Designing a minibinder against interleukin-1

A tryptophan on one strand of leopard gecko (Eublepharis macularius) interleukin-1 marks this site, with phenylalanines, prolines and arginines nearby. The binder, 63 residues long, meets it mainly through its third helix. Every structure and binding effect described here is a computed prediction, not a measurement.

Target: MDGDKVCAVPGAQAMVFRSRIWDVNQKSLYLQNDELVAGYLQGPNSALEEKIYWIPNRNFNRERFPIILSIQDGSQCLASSFSTQPVLQLESVSISDLYKDNKEDSTRFTFFRTYKNGMWRFESAAYPGWFLCTSSRSNEPVGLVQNPGSSHIIDFYFQSC

Starting binder: MVNLKEIEKLIKIAKKNIHKLSKEDREELKELVKEYKAIKNDPGKQEEKMQILIKVQFLYMAV

The predicted pose of the binder on its target:
């Protein structure tokens, strides 16, 4: 039996995966006025691109491929919330701290990912049928949508980096 | 193209830490290794390779 203070290290140091994300119209994600938006980043502005820091969420059915997504080196997590309808919000919580959360506390942070023909969709676990989306228009907020139509994009490239 | 080196790295880490895996996770790891070996050299199996990668990433969180 190990009586050392191992809890200061193990769970908080679990591997966090890092990926680039962009929508199928090639828009990158970046922060504008503390809001995550999607737009075209060129030249030196490419440094504004947010990488996604993510972990699988073992509290959900593994066959649904559940993950938690974050930006800012894992310090801001993407969360499903509700106003008049499901919306996406950023919460200032370390993704490393969410590793230990139970199912109920992690539901708003969980997305089910699907992969087909090189593209990914991210369905909200809190609001089934609502997907992570960008606007077809540039520099609009990343959100959640049930029926994307022609105005929203729910297909993304998601590549380890 | 699916990163086969990533799949192999994560499998190696999971095997090295097998004592941290539940019985269910150990059995899934065994099946994933068997499936990977069967298809790793087949270029027509990219979607299946991605599914293996996704599942191994899930097991890695138990390590």

Each round makes one or two replacements in the template, the best design so far, and is judged against it.

1. Problem: Tell me what I54F does to predicted affinity. Solution: It raises it. In helix 3, the binder's Ile54 touches the target's Phe65, Arg113 and Trp120. Phe54 gives up Trp120 but adds the target's Trp54, Pro56, Pro66 and Ile67, suggesting that a flat ring fills this hydrophobic patch better. The binder's Lys55 also gains a salt bridge to the target's Glu63, while its Gln57 loses a hydrogen bond to Arg113. I54F enters the template.

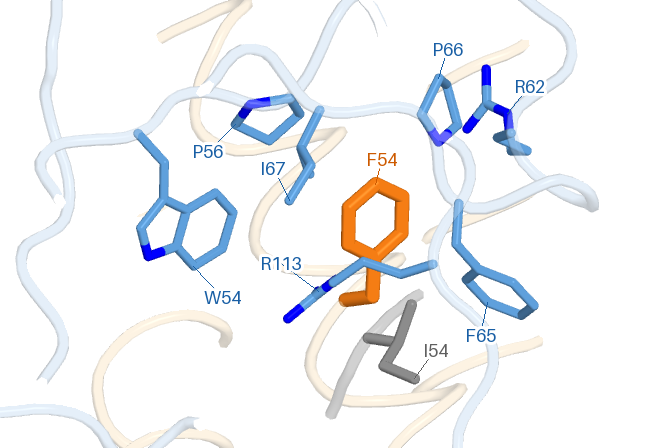
I54F beside the target's Trp54, Pro56, Phe65, Pro66 and Ile67, with the old side chain gray, the new one orange and target residues blue. Each close-up shows one of several predicted models, with close polar atoms joined by dashes; a bond that most other predictions lack is treated as absent in the text.

2. Problem: A basic question, but what does E47I do to modelled affinity? Solution: It leaves it about the same. Glutamate and isoleucine both rest against the target's Tyr115, so this contact seems indifferent to charge. The template keeps Glu47.

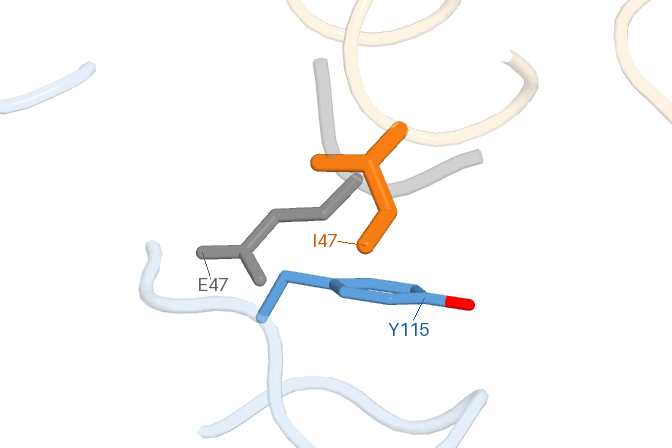
E47I beside the target's Tyr115.

3. Problem: Tell me whether M50Q affects predicted binding. Solution: It seems to: binding improves. Like methionine, glutamine lies against the target's Tyr115 and Trp120. A polar tip may suit a partly exposed spot, but the contacts do not explain the gain. M50Q joins the template.

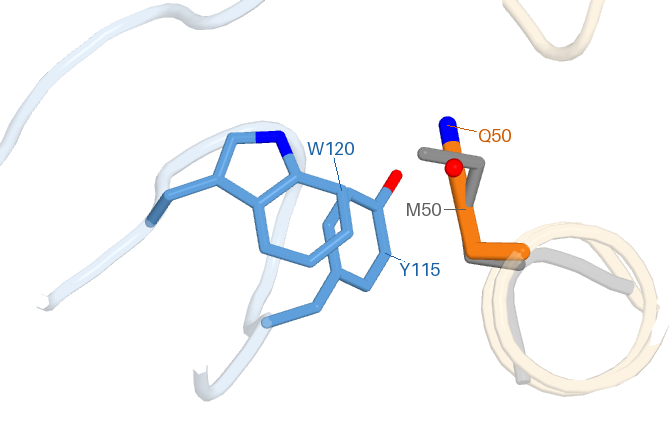
M50Q beside the target's Tyr115 and Trp120.

4. Problem: What happens to computed affinity when F58Y is introduced? Solution: It holds roughly steady. The binder's Phe58 sits against the target's Pro56, Arg58 and Arg62, with a backbone hydrogen bond to Arg58. Tyrosine keeps all this, adds Pro66, and hydrogen-bonds to the backbone of the target's Arg58 and Phe60. The new bonds may only repay the cost of taking a hydroxyl out of water. Phe58 stays.

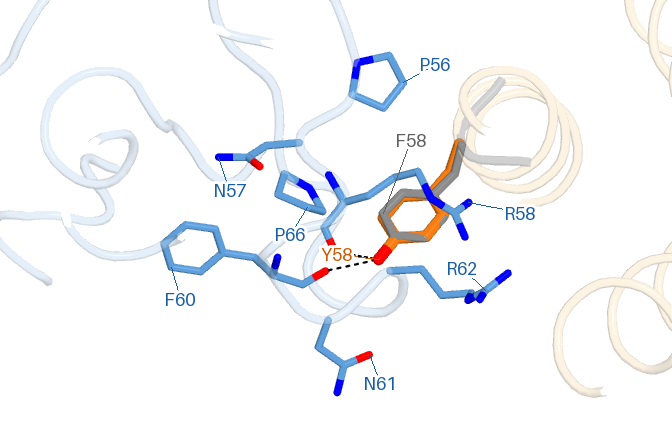
F58Y beside the target's Pro56, Arg58, Phe60, Arg62 and Pro66.

5. Problem: Assess whether K9E+F58K is likely to gain or lose affinity. Solution: Likely neither, though the predicted pose changes. Lys58 leaves the target's Pro56 and Arg58, lying against Arg62 and Phe65 and forming a salt bridge with Glu63. In helix 1, binder position 9 grazes the target's Met15 instead of Asp4 and Lys5. With two replacements and a new pose, neither effect can be separated, and the template stands.

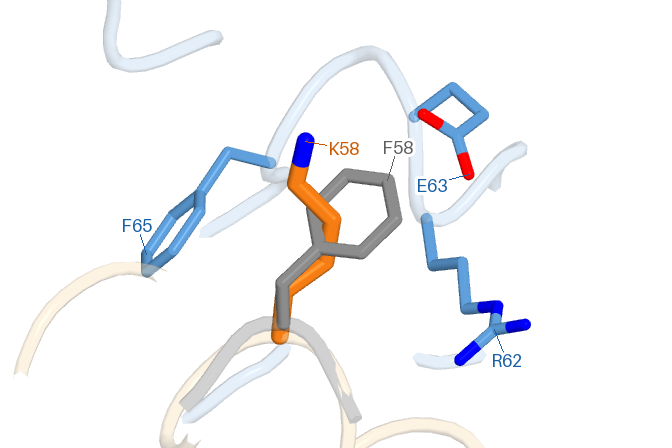
F58K near the target's Arg62, Glu63 and Phe65, with the old binder laid onto the new pose.

6. Problem: Suppose F58L were present. Would predicted binding be better or poorer? Solution: Much poorer. Leucine keeps the backbone hydrogen bond and touches the target's Pro56 and Arg62, but no longer packs against Arg58. In this pose, a ring probably offers the arginines a broad face that leucine cannot. Phe58 is retained.

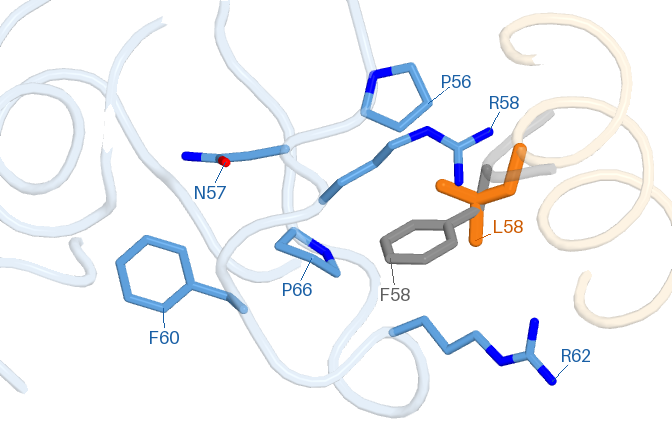
F58L beside the target's Pro56, Arg58 and Arg62.

7. Problem: Tell me what K55F+L59I does to predicted affinity. Solution: It raises it. The binder's Lys55 offers a salt bridge to the target's Glu63, whereas Phe55 lies across Arg62, Glu63 and Phe65. Binder position 59 only brushes the target's Arg58 and Arg62, before and after. Broader packing plausibly outweighs an exposed ion pair, but the credit belongs to the two replacements together. Both enter the template.

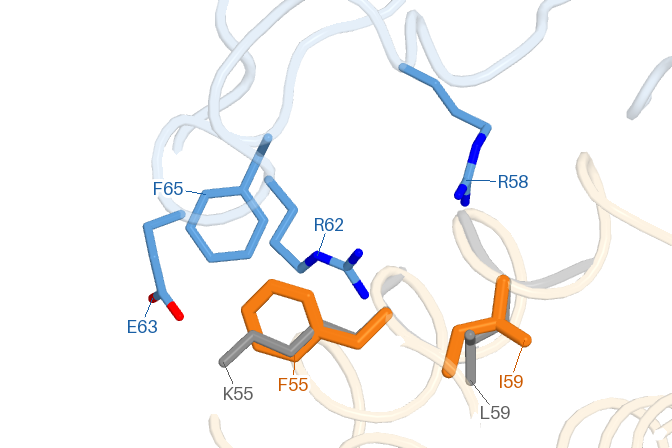
K55F+L59I beside the target's Arg58, Arg62, Glu63 and Phe65.

8. Problem: Pardon a simple question, but what does M61F do to modelled affinity? Solution: It reduces it. The binder's Met61 nestles among the target's Ile55, Pro56, Arg58 and Tyr99. Phenylalanine keeps these and adds Met15, but the binder's Phe54 trades the target's Trp54 for Arg113. A rigid ring may fit less comfortably than a flexible chain. Met61 stays.

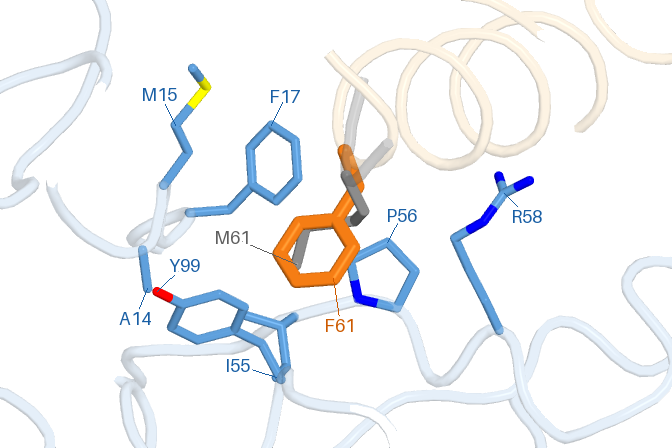
M61F among the target's Met15, Ile55, Pro56, Arg58 and Tyr99.

9. Problem: Tell me whether Q57R affects predicted binding. Solution: It seems to: binding weakens greatly. The binder's Gln57 lies against the target's Phe17 and Trp54. Arginine keeps only Phe17, and the pose shifts, suggesting too little room for a long, charged side chain. The template keeps Gln57.

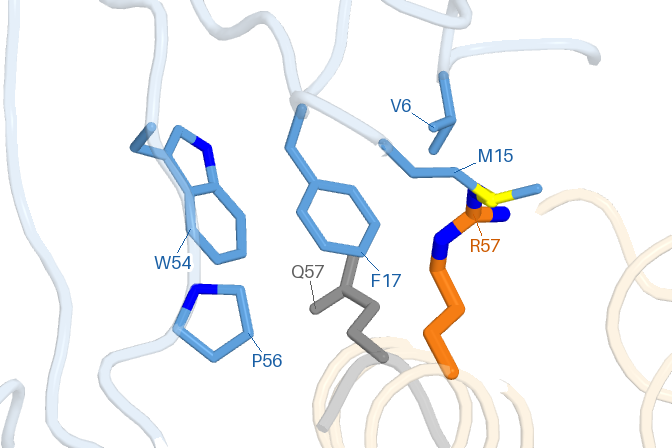
Q57R near the target's Phe17 and Trp54.

10. Problem: What happens to computed affinity when L10Q is introduced? Solution: It falls. From helix 1, Leu10 presses on the target's Phe17, which glutamine only skims, so a lost hydrophobic contact is the likely cause. In helix 2, the salt bridge to the target's Arg62 passes from Asp25 to Glu28. Leu10 remains.

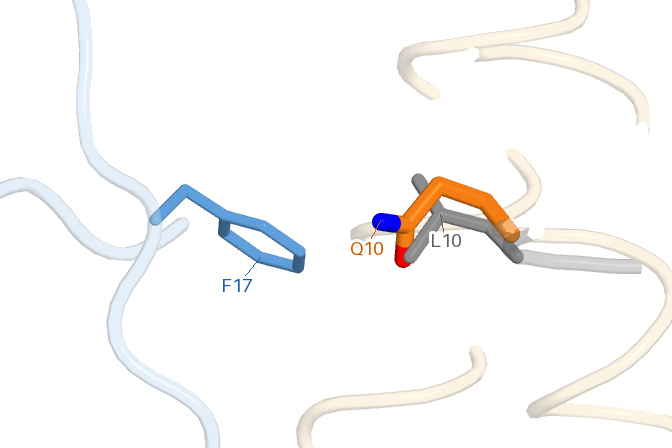
L10Q near the target's Phe17, with the old binder laid onto the new pose.

11. Problem: Assess whether Q51L+F54R is likely to gain or lose affinity. Solution: Likely to lose a great deal, and no reliable pose emerges. In the template, Gln51 touches the target's Phe65 and Phe54 fills the hydrophobic patch. Placing a charge in that patch is the natural suspect, although Q51L may contribute. Neither is kept.

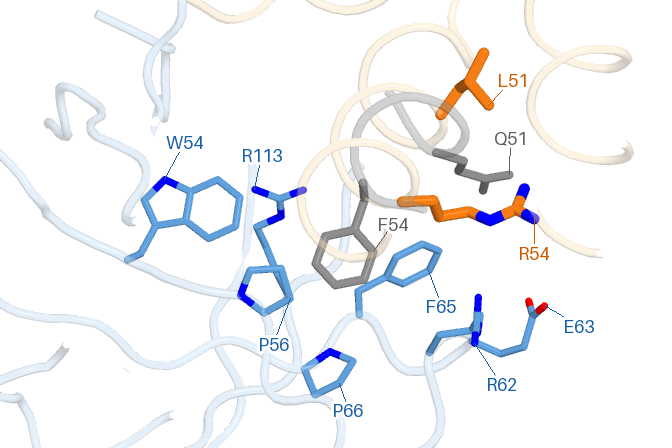
Q51L+F54R laid onto the earlier design's pose, near the target's Trp54, Pro56, Phe65 and Pro66.

12. Problem: Suppose I59P were present. Would predicted binding be better or poorer? Solution: Far poorer, with no trustworthy placement on the target. Ile59 scarcely reaches the target's Arg58 and Arg62, so lost contacts explain little. Proline lacks the backbone hydrogen a helix needs and probably distorts helix 3. Ile59 stays.

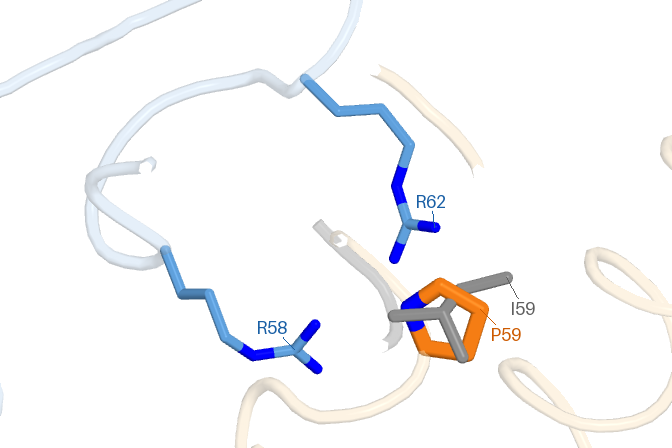
I59P laid onto the earlier design's pose, near the target's Arg58 and Arg62.

13. Problem: Tell me what F55Y+Q57Y does to predicted affinity. Solution: It lowers it sharply. Tyr55 keeps the target's Arg62 and Phe65 but loses Glu63. Tyr57 meets the target's Phe17 and Trp54 as glutamine does, while the binder's Phe54 loses touch with that tryptophan. Crowding at position 57 would agree with round 9, but neither replacement is isolated. The template is unchanged.

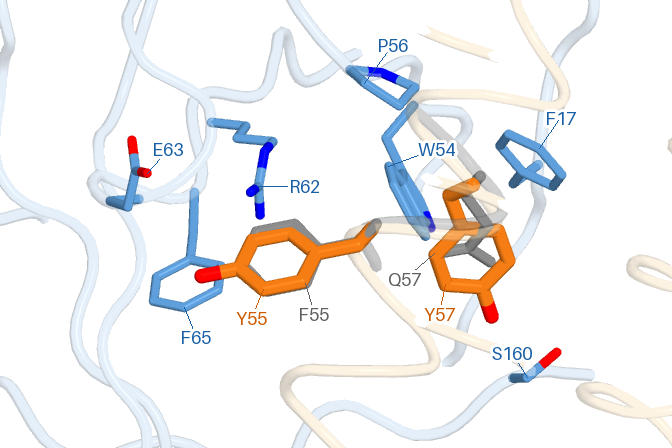
F55Y+Q57Y beside the target's Phe17, Trp54, Arg62, Glu63 and Phe65.

14. Problem: Another basic question: what does F54W do to modelled affinity? Solution: It reduces it greatly. Of the target residues around Phe54, tryptophan keeps only Phe65, giving up Trp54, Pro56, Pro66 and Ile67 and touching Arg113 instead. The double ring appears too large to settle into the patch. Phe54 stays.

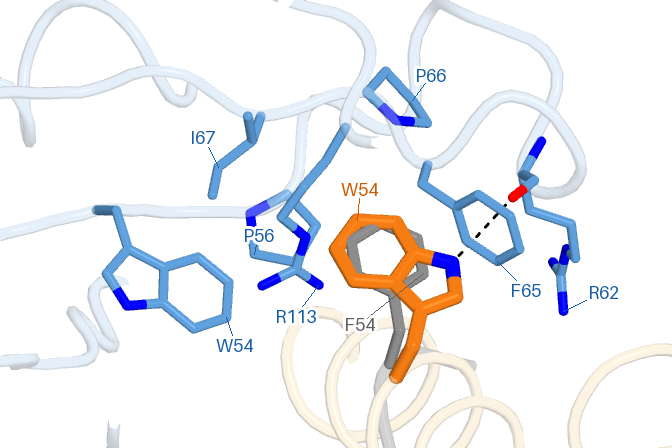
F54W near the target's Trp54, Pro56, Phe65, Pro66, Ile67 and Arg113.

15. Problem: Tell me whether Q50I affects predicted binding. Solution: It seems to: binding weakens. Isoleucine touches the target's Tyr115 and Trp120 just as glutamine does, so these contacts give no explanation. Since glutamine also beats methionine, the position may prefer a polar side chain. Gln50 remains.

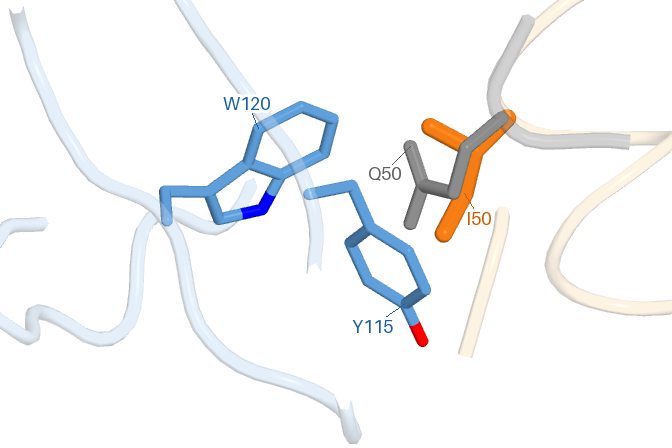
Q50I beside the target's Tyr115 and Trp120.

16. Problem: What happens to computed affinity when F58E+I59V is introduced? Solution: It falls steeply. Glu58 still touches the target's Pro56, Arg58 and Arg62, but forms no salt bridge and loses the backbone hydrogen bond. Val59 makes no lasting contact, and the binder's Met61 loses the target's Arg58. Removing the ring may be costly, as in round 6, though valine is also a poor helix former. Neither is adopted.

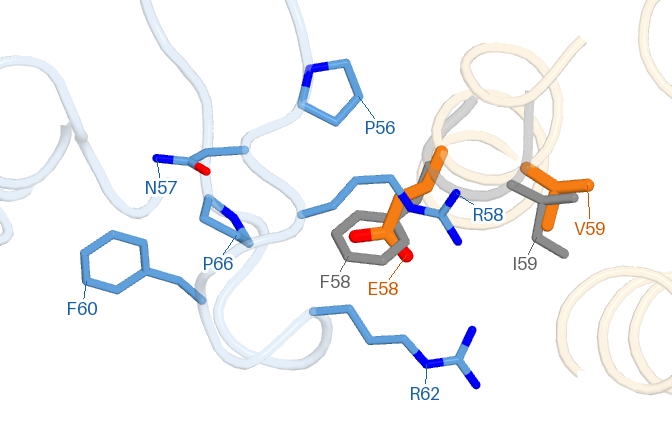
F58E+I59V near the target's Pro56, Arg58 and Arg62.

17. Problem: Assess whether F55A+M61Y is likely to gain or lose affinity. Solution: Likely to lose heavily. Ala55 gives up the target's Glu63 and Phe65 and only grazes Arg62. Tyr61 adds the target's Met15 to methionine's contacts, as phenylalanine does in round 8, and the binder's Phe54 loses Pro56. Lost packing at 55 and bulk at 61 could both contribute. The template stands.

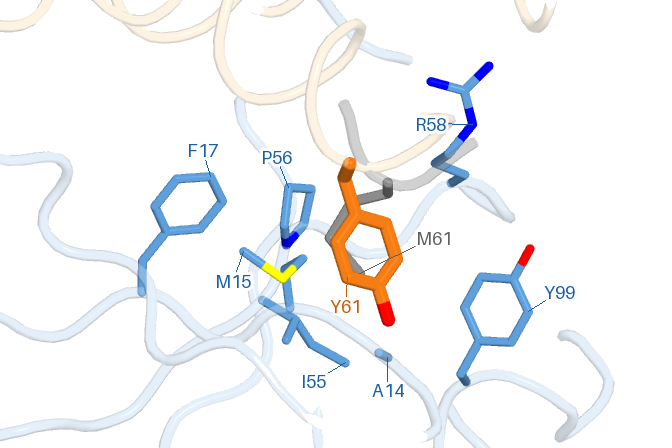
M61Y among the target's Met15, Ile55, Pro56, Arg58 and Tyr99.

The best design is the round 7 template, carrying M50Q+I54F+K55F+L59I. It is predicted to bind far better than the starting binder, with a confidently modelled interface.

Final binder: MVNLKEIEKLIKIAKKNIHKLSKEDREELKELVKEYKAIKNDPGKQEEKQQILFFVQFIYMAV

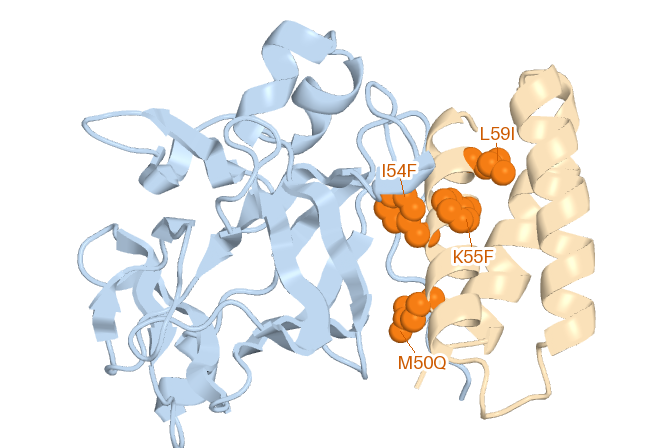
The final complex, with the target pale blue, the binder pale orange and side chains that differ from the start as orange spheres.

For this target, the predictions favor an unbroken third helix with closely fitted side chains. Binder position 54 wants phenylalanine, ahead of isoleucine and far ahead of tryptophan, for the patch around the target's Trp54 and Phe65. Position 58 takes phenylalanine or tyrosine against the target's Arg58 and Arg62; lysine holds level only in a different pose, alongside K9E. Phe55 and Ile59 are favored as a pair. Glutamine does best of the residues tried at 50 and 57, flexible methionine at 61 and hydrophobic leucine at 10, while 47 accepts glutamate or isoleucine.

The predictions argue against proline at 59, leucine at 58, arginine at 57 and a ring at 61. From paired replacements alone, they also cast doubt on arginine at 54, alanine at 55, tyrosine at 55 or 57, and glutamate at 58.